Researcher: This site is a helical surface where greasy side chains sit among acidic ones, so a binder must cover the first without stranding the charges of the second. The target is the exodeoxyribonuclease 7 small subunit from Chloroflexota, and the binder is a nanobody, numbered sequentially.

Target: MGKSREPGSLDFEASLTELESIVSKLENNQLSLQESLQLYKRGELLSKRCNQLLDEAELQIDEQFSSDE

Starting nanobody: EVQLVESGGGLVQTGGSLRLSCTASGSDVTFVWMGWYRQVPGTQYELVAGITYRGRTRYEDSVKGRFTISRDNAKNTLYLQMNSLKPEDTGMYYCAGRDIRTLGVSWGQGTQVTVSS

Here is the predicted structure of the unmutated complex.
């Protein structure tokens, strides 16, 4: 699981771990504006990746949960 | 390898309450779904309640309003608060979880719940 890999290829644990690291760095407030924007953009992509993976896994099990809501 | 360990079962009078816990031990794993099942001897397992990683829940009709499922993703722990217990709730309660990567299901060994009159 590489930090430099495209978010679309990361598994859930890798995506979440990197997202948590990004949030920690942004909370530190020692970054330039440009550095902060780059991290924010990557964090947004990682968040979308995490939700995509959860959506896909839930679809695979949704016969038990979603169809009867 | 992941092990699910239930606790909190026991003997309780009708109208009483119990809180079941289930903790995953072993390697780090993410469950996209976790649930509680129960079995009265001689019957099939039935889903009591289930919850997804993001908190969407489902309950068997007979337990709605009395049981509450919840999970703590940081602790990899599943809970079942059981209120207003009835003798028909007696059974062996099992924790189950579905791994997000493989969709394989892990089961616990079960905890006995006995509700007396």
């Amino acid at each position: 699981m590489g930090k430099s890999r495209e978010p679309g290829s990361l598994d859930f644990e890798a995506s979440l771990t990197e997202l948590e690291s990004i949030v920690s760095k942004l909370e530190n407030n020692q970054l330039s504006l440009q550095e902060s924007l780059q991290l924010y953009k990557r964090g947004e992509l990682l968040s979308k990746r995490c939700n995509q993976l959860l959506d896909e896994a839930e679809l695979q099990i949704d016969e038990q949960f979603s169809s009867d809501e | 390898e992941v092990q699910l360990v239930e606790s909190g079962g026991g003997l309780v009078q009708t109208g009483g309450s119990l809180r079941l816990s289930c903790t995953a031990s072993g390697s780090d794993v993410t469950f996209v779904w976790m649930g509680w099942y129960r079995q009265v001897p001689g019957t099939q397992y039935e889903l009591v309640a289930g919850i997804t990683y993001r908190g969407r829940t489902r309950y068997e009709d007979s337990v709605k309003g009395r049981f509450t499922i919840s999970r703590d993703n940081a602790k990899n722990t599943l809970y079942l608060q059981m209120n207003s217990l009835k003798p028909e709730d007696t059974g062996m309660y099992y924790c189950a979880g579905r791994d997000i990567r493989t969709l394989g299901v892990s089961w616990g060994q079960g905890t006995q719940v006995t509700v007396s009159s």

Modeller: The structures and outcomes here are all computed predictions, not measurements. Each step is compared with the baseline, the best design so far. Substituted residues are always the binder's, and their partners the target's.

Researcher: The first step puts glutamine in place of Gly50, aspartate in place of Arg56 and arginine in place of Ile100. Gly50 has no steady partner, Arg56 pairs with Glu58, and Ile100 rests on Phe12 and Leu54.

Modeller: This is predicted to be harmful, and no reliable pose emerges. Aspartate may repel Glu58, and arginine may suit the greasy patch poorly.

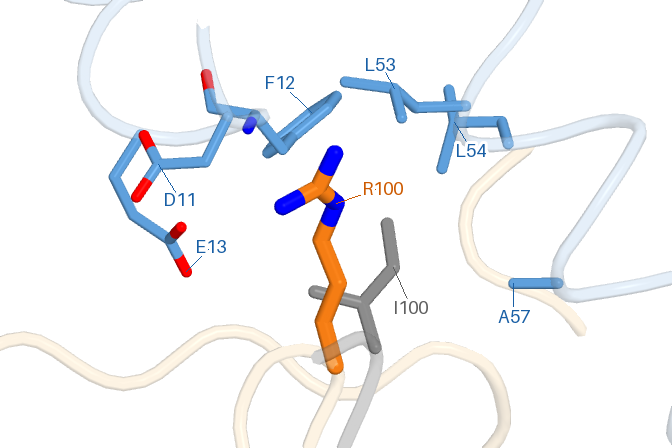
Arginine in place of Ile100, overlaid on the earlier pose near Phe12 and Leu54, with the old side chain gray, the new orange and target residues blue. Only one of the repeated predictions is pictured each time, with dashes for its possible hydrogen bonds; the description keeps to bonds found in a majority of the models.

Researcher: What about serine in place of both Trp33 and Arg56, and tyrosine in place of Leu103? Trp33 covers Ile61 and Phe65, Arg56 meets Glu58, and Leu103 touches Ala57 and Gln60.

Modeller: The modelled interaction gets weaker, with placement uncertain. Losing a broad ring and a salt bridge could both matter.

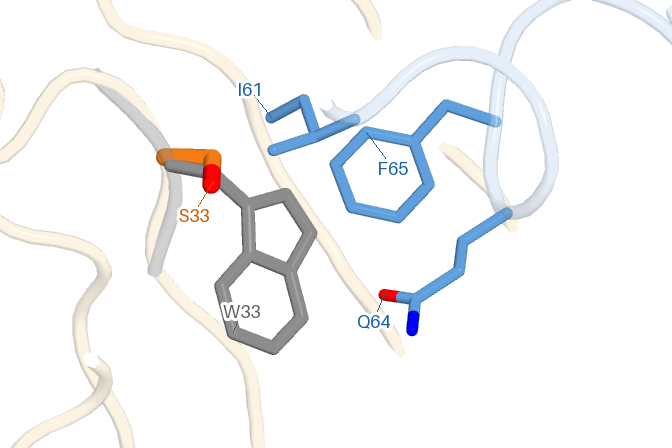
Serine in place of Trp33, overlaid on the earlier pose near Ile61 and Phe65.

Researcher: And alanine in place of Val32, which lies against Ala57 and Ile61 from CDR1?

Modeller: It is predicted to be harmful, leaving no dependable pose. In this setting, valine's extra bulk probably helps seat the loop.

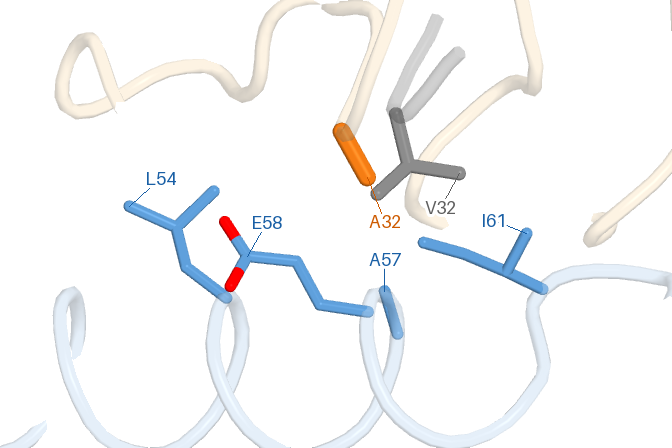
Alanine in place of Val32, near Ala57 and Ile61.

Researcher: Next come threonine in place of Arg58, arginine in place of Ile100 and phenylalanine in place of Leu103. Arg58 grazes Glu63, Gln64, Phe65 and Asp68; the others cover Phe12, Leu54, Ala57 and Gln60.

Modeller: The modelled interaction weakens and the pose is unresolved. Charge or bulk in CDR3 may disturb the packing.

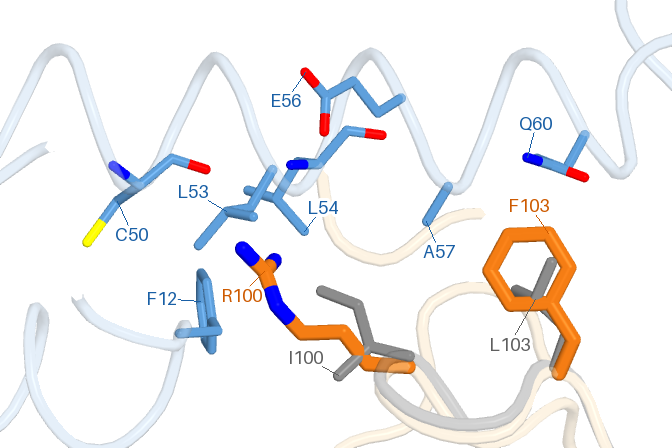
Arginine in place of Ile100 and phenylalanine in place of Leu103, overlaid on the earlier pose near Phe12 and Ala57.

Researcher: What about threonine in place of that grazing Arg58 alone?

Modeller: That is predicted to be helpful and becomes the baseline. Threonine has no lasting partner, so contacts don't explain the gain. It does point to the CDR3 substitutions for the previous loss.

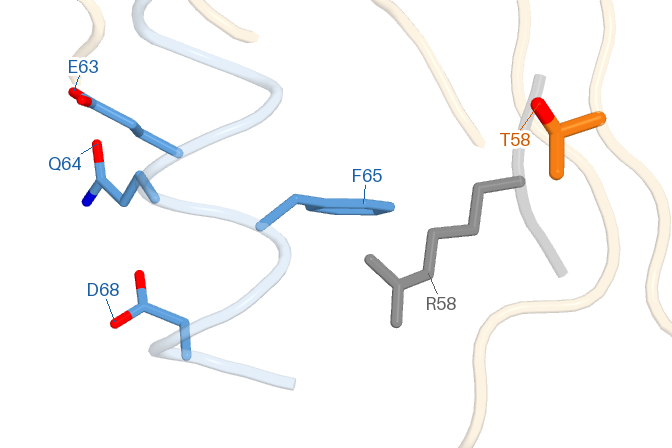
Threonine in place of Arg58, near Gln64, Phe65 and Asp68.

Researcher: Now leucine in place of Thr30, phenylalanine in place of Arg54 and serine in place of Arg56? Thr30 touches Phe12 and hydrogen-bonds to Glu13. Arg54 hydrogen-bonds to Asn51, lies on Leu54 and pairs with Asp55 and Glu58; Arg56 pairs with Glu58 and Asp62.

Modeller: The modelled interaction gets much weaker, without a trustworthy pose. The acidic stretch presumably misses its positive partners.

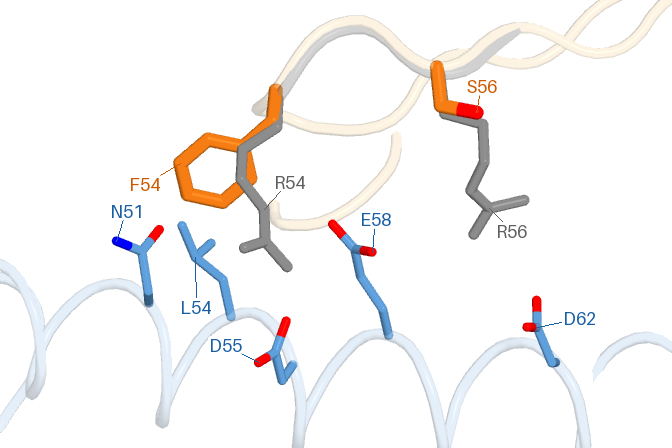
Phenylalanine in place of Arg54 and serine in place of Arg56, overlaid on the earlier pose near Asp55, Glu58 and Asp62.

Researcher: Consider leucine in place of Phe31, valine in place of Thr52 and lysine in place of Arg98. Phe31 has no steady partner, Thr52 leans on Glu58, and Arg98 reaches Ile61, Gln64 and Asp68.

Modeller: Together they are predicted to be very helpful, and all carry forward. Leu31 stays unengaged, Val52 still meets Glu58, and Lys98 keeps only its Gln64 hydrogen bond. The binder's Thr30 adds a backbone hydrogen bond to Glu13, while its Ile100 leaves Leu54. These shifts don't clearly explain so large a gain.

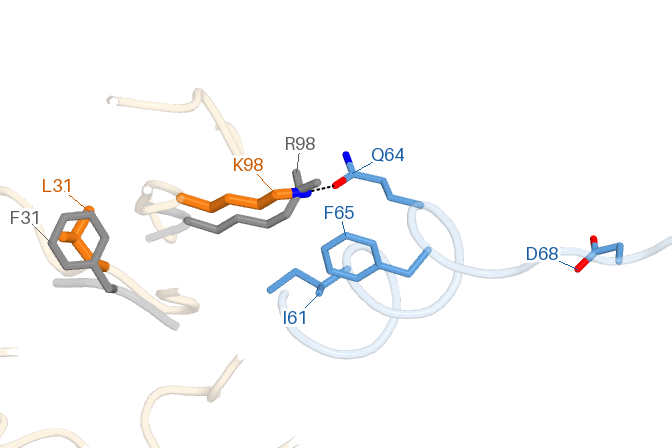
Lysine in place of Arg98 and leucine in place of Phe31, with Ile61, Gln64 and Asp68.

Researcher: How does threonine fare in place of Ile100, which sits on Phe12?

Modeller: The modelled interaction becomes far weaker, although threonine still touches Phe12 and adds a hydrogen bond to Glu13. That bond apparently cannot repay the lost hydrophobic surface.

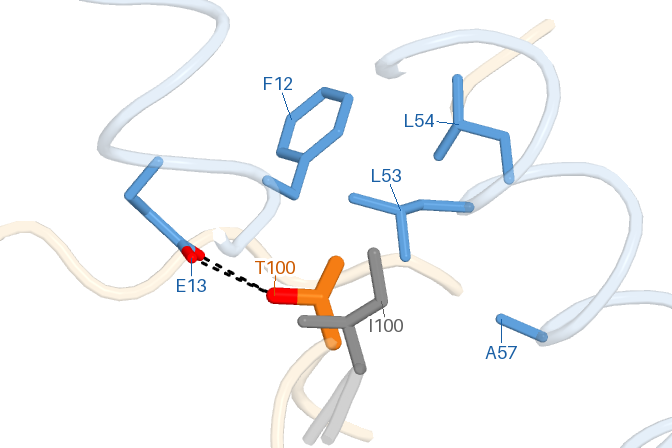
Threonine in place of Ile100, near Phe12 and Glu13.

Researcher: And arginine in place of Thr30, with its Phe12 contact and hydrogen bonds to Glu13?

Modeller: It is predicted to be harmful. Arginine lies along Phe12, Glu13 and Leu16 and forms salt bridges to Glu13 and Glu20, but the hydrogen bonds go. Threonine's compact fit may be worth more than flexible ion pairs.

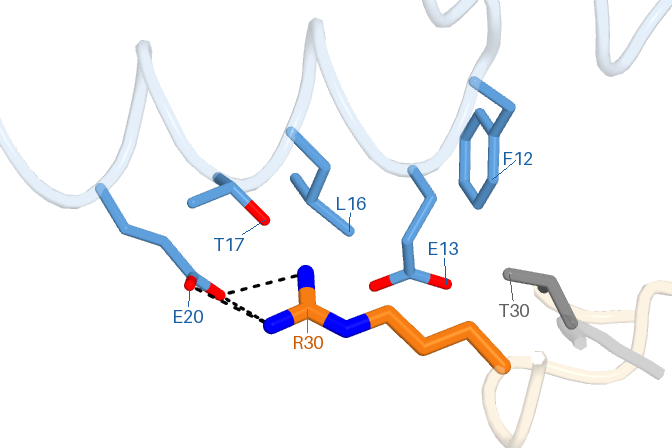
Arginine in place of Thr30, near Glu13, Leu16 and Glu20.

Researcher: Take threonine in place of Val52, proline in place of Arg54 and asparagine in place of Arg56. All currently meet Glu58, and the arginines also reach Asp55 and Asp62.

Modeller: This is predicted to be very harmful, with no credible pose. CDR2 loses charge, and proline may distort it.

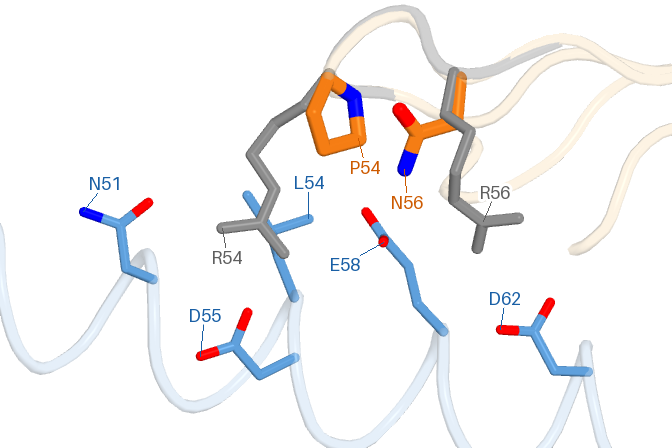
Proline in place of Arg54 and asparagine in place of Arg56, overlaid on the earlier pose near Asp55 and Glu58.

Researcher: What of isoleucine in place of Val32, phenylalanine in place of Trp33 and serine in place of Lys98? These touch Ala57 and Ile61, Ile61 and Phe65, and Gln64, respectively.

Modeller: The modelled interaction gets much weaker. Ile32 adds Glu58 and Phe33 keeps tryptophan's partners, but Ser98 merely brushes Ile61. The smaller ring or the lost Gln64 bond could be responsible.

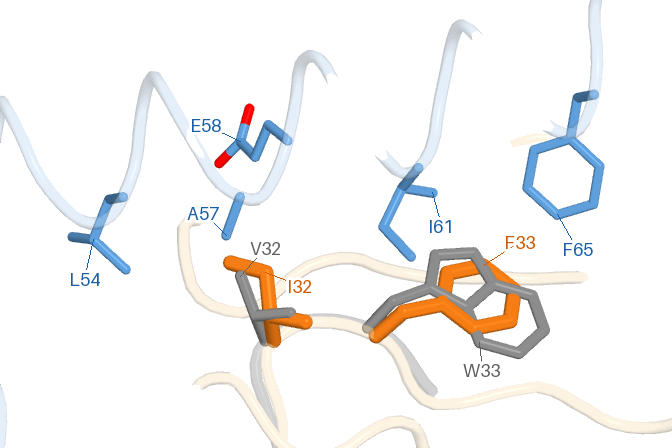
Isoleucine in place of Val32 and phenylalanine in place of Trp33, near Ile61 and Phe65.

Researcher: On this baseline, what about leucine in place of Thr30, phenylalanine in place of Arg54 and serine in place of Arg56? They still hold Glu13 and the acids around Glu58.

Modeller: Again the combination is predicted to be very harmful, with no settled pose. The intervening gains apparently cannot replace those polar contacts.

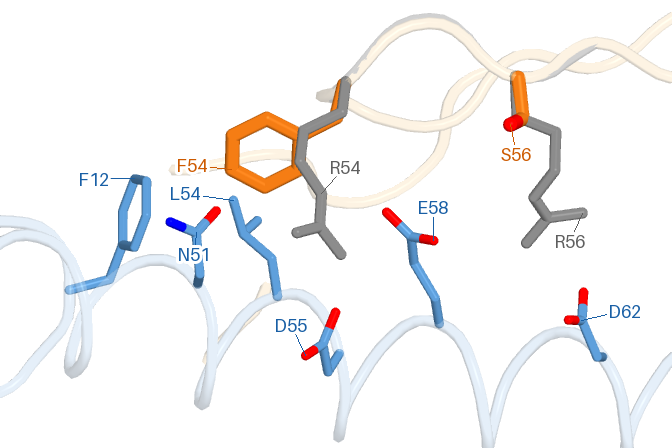
Phenylalanine in place of Arg54 and serine in place of Arg56, overlaid on the earlier pose near Glu58 and Asp62.

Researcher: Suppose alanine in place of Val32, lysine in place of Arg101 and serine in place of Val105. Val32 contacts Ala57 and Ile61; the others currently lack steady partners.

Modeller: The modelled interaction gets stronger, making this the baseline. Ala32 only skims its neighbours, Ser105 stays unengaged, Lys101 pairs with Asp11 and Glu13, and the binder's Lys98 gains Phe65. The ion pairs may help, but no substitution is isolated. Alanine's earlier cost seems to depend on context.

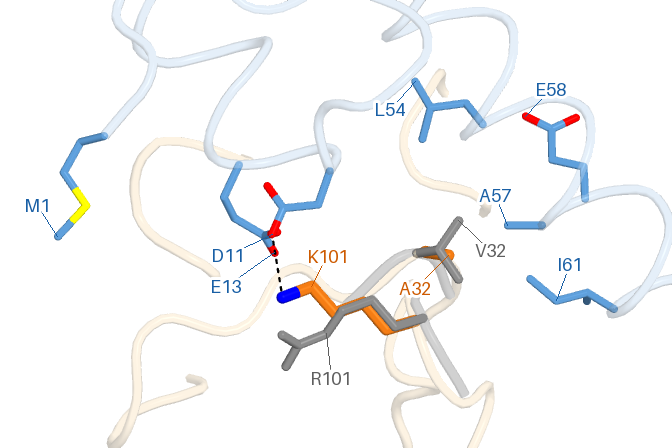
Alanine in place of Val32 and lysine in place of Arg101, with Ala57, Ile61, Asp11 and Glu13.

Researcher: And alanine in place of Asp28, phenylalanine in place of Tyr53 and glycine in place of Arg54? Asp28 grazes Glu13, Tyr53 covers Phe12 and Leu54, and Arg54 engages Asn51, Leu54, Asp55 and Glu58.

Modeller: The set is predicted to be very harmful, and placement is unreliable. Losing Arg54's network is the likeliest cause.

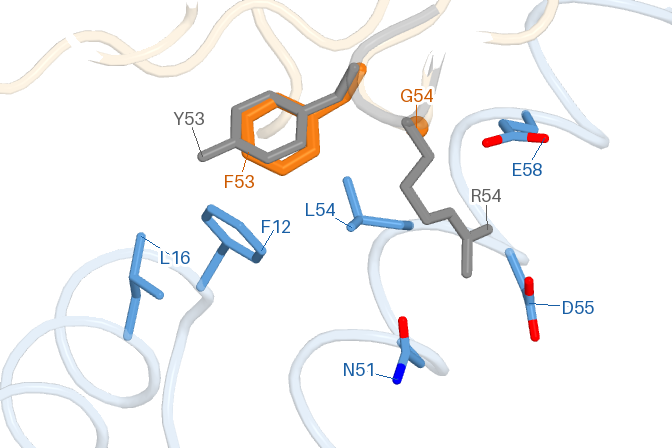
Glycine in place of Arg54 and phenylalanine in place of Tyr53, overlaid on the earlier pose near Leu54 and Asp55.

Researcher: How about histidine in place of Thr30, leucine in place of Trp33 and phenylalanine in place of Lys98? These meet Phe12 and Glu13, Ile61 and Phe65, and Gln64 and Phe65, respectively.

Modeller: The modelled interaction weakens sharply, leaving no convincing pose. Lost hydrogen bonds and thinner hydrophobic cover may both contribute.

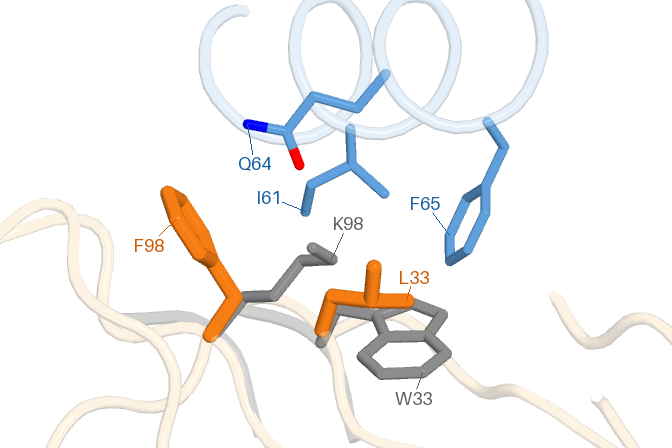
Phenylalanine in place of Lys98 and leucine in place of Trp33, overlaid on the earlier pose near Gln64 and Phe65.

Researcher: And arginine in place of Lys101, which pairs with Asp11 and Glu13?

Modeller: It is predicted to be harmless but no gain, so lysine stays. Arginine makes the same salt bridges, suggesting either positive charge serves.

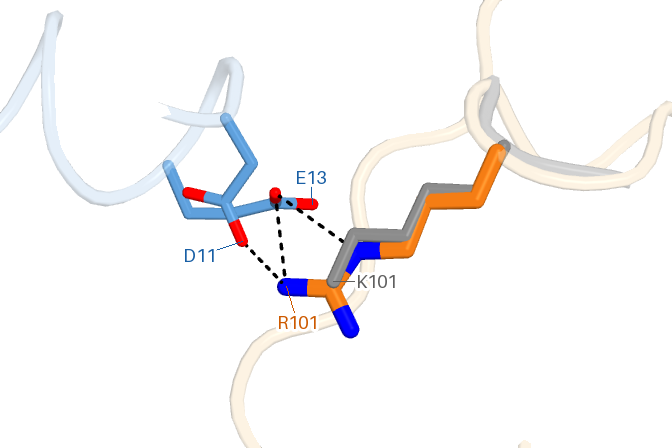
Arginine in place of Lys101, near Asp11 and Glu13.

Researcher: Which design comes out best?

Modeller: The baseline carrying Leu31, Ala32, Val52, Thr58, Lys98, Lys101 and Ser105. Its modelled interaction is far stronger than the starting one, and its predicted interface is confident.

Best design: EVQLVESGGGLVQTGGSLRLSCTASGSDVTLAWMGWYRQVPGTQYELVAGIVYRGRTTYEDSVKGRFTISRDNAKNTLYLQMNSLKPEDTGMYYCAGKDIKTLGSSWGQGTQVTVSS

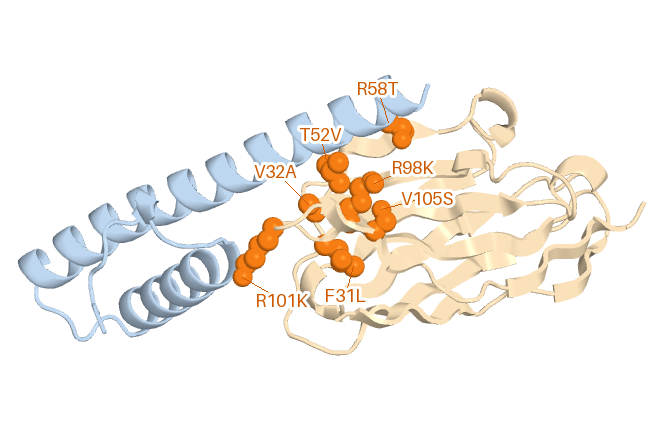
The whole final complex, target pale blue and binder pale orange, with side chains that differ from the start as orange spheres.

Researcher: So what does this target want?

Modeller: The predictions favor hydrophobic cover bordered by well-placed polar groups. The binder's Ile100 and Tyr53 cover the target's Phe12, while Trp33 and Leu103 cover Ile61, with the tryptophan and framework Leu47 on Phe65. The binder's Arg54 and Arg56 answer Asp55, Glu58 and Asp62; its compact Thr30 hydrogen-bonds to Glu13; Lys98 reaches Gln64; and lysine or arginine at binder position 101 meets Asp11 and Glu13.

They disfavor a polar residue at binder position 100 and arginine at 30, even when these add bonds. Stripping Arg54 or Arg56 and shrinking Trp33 also look costly, though that evidence comes only from combined substitutions.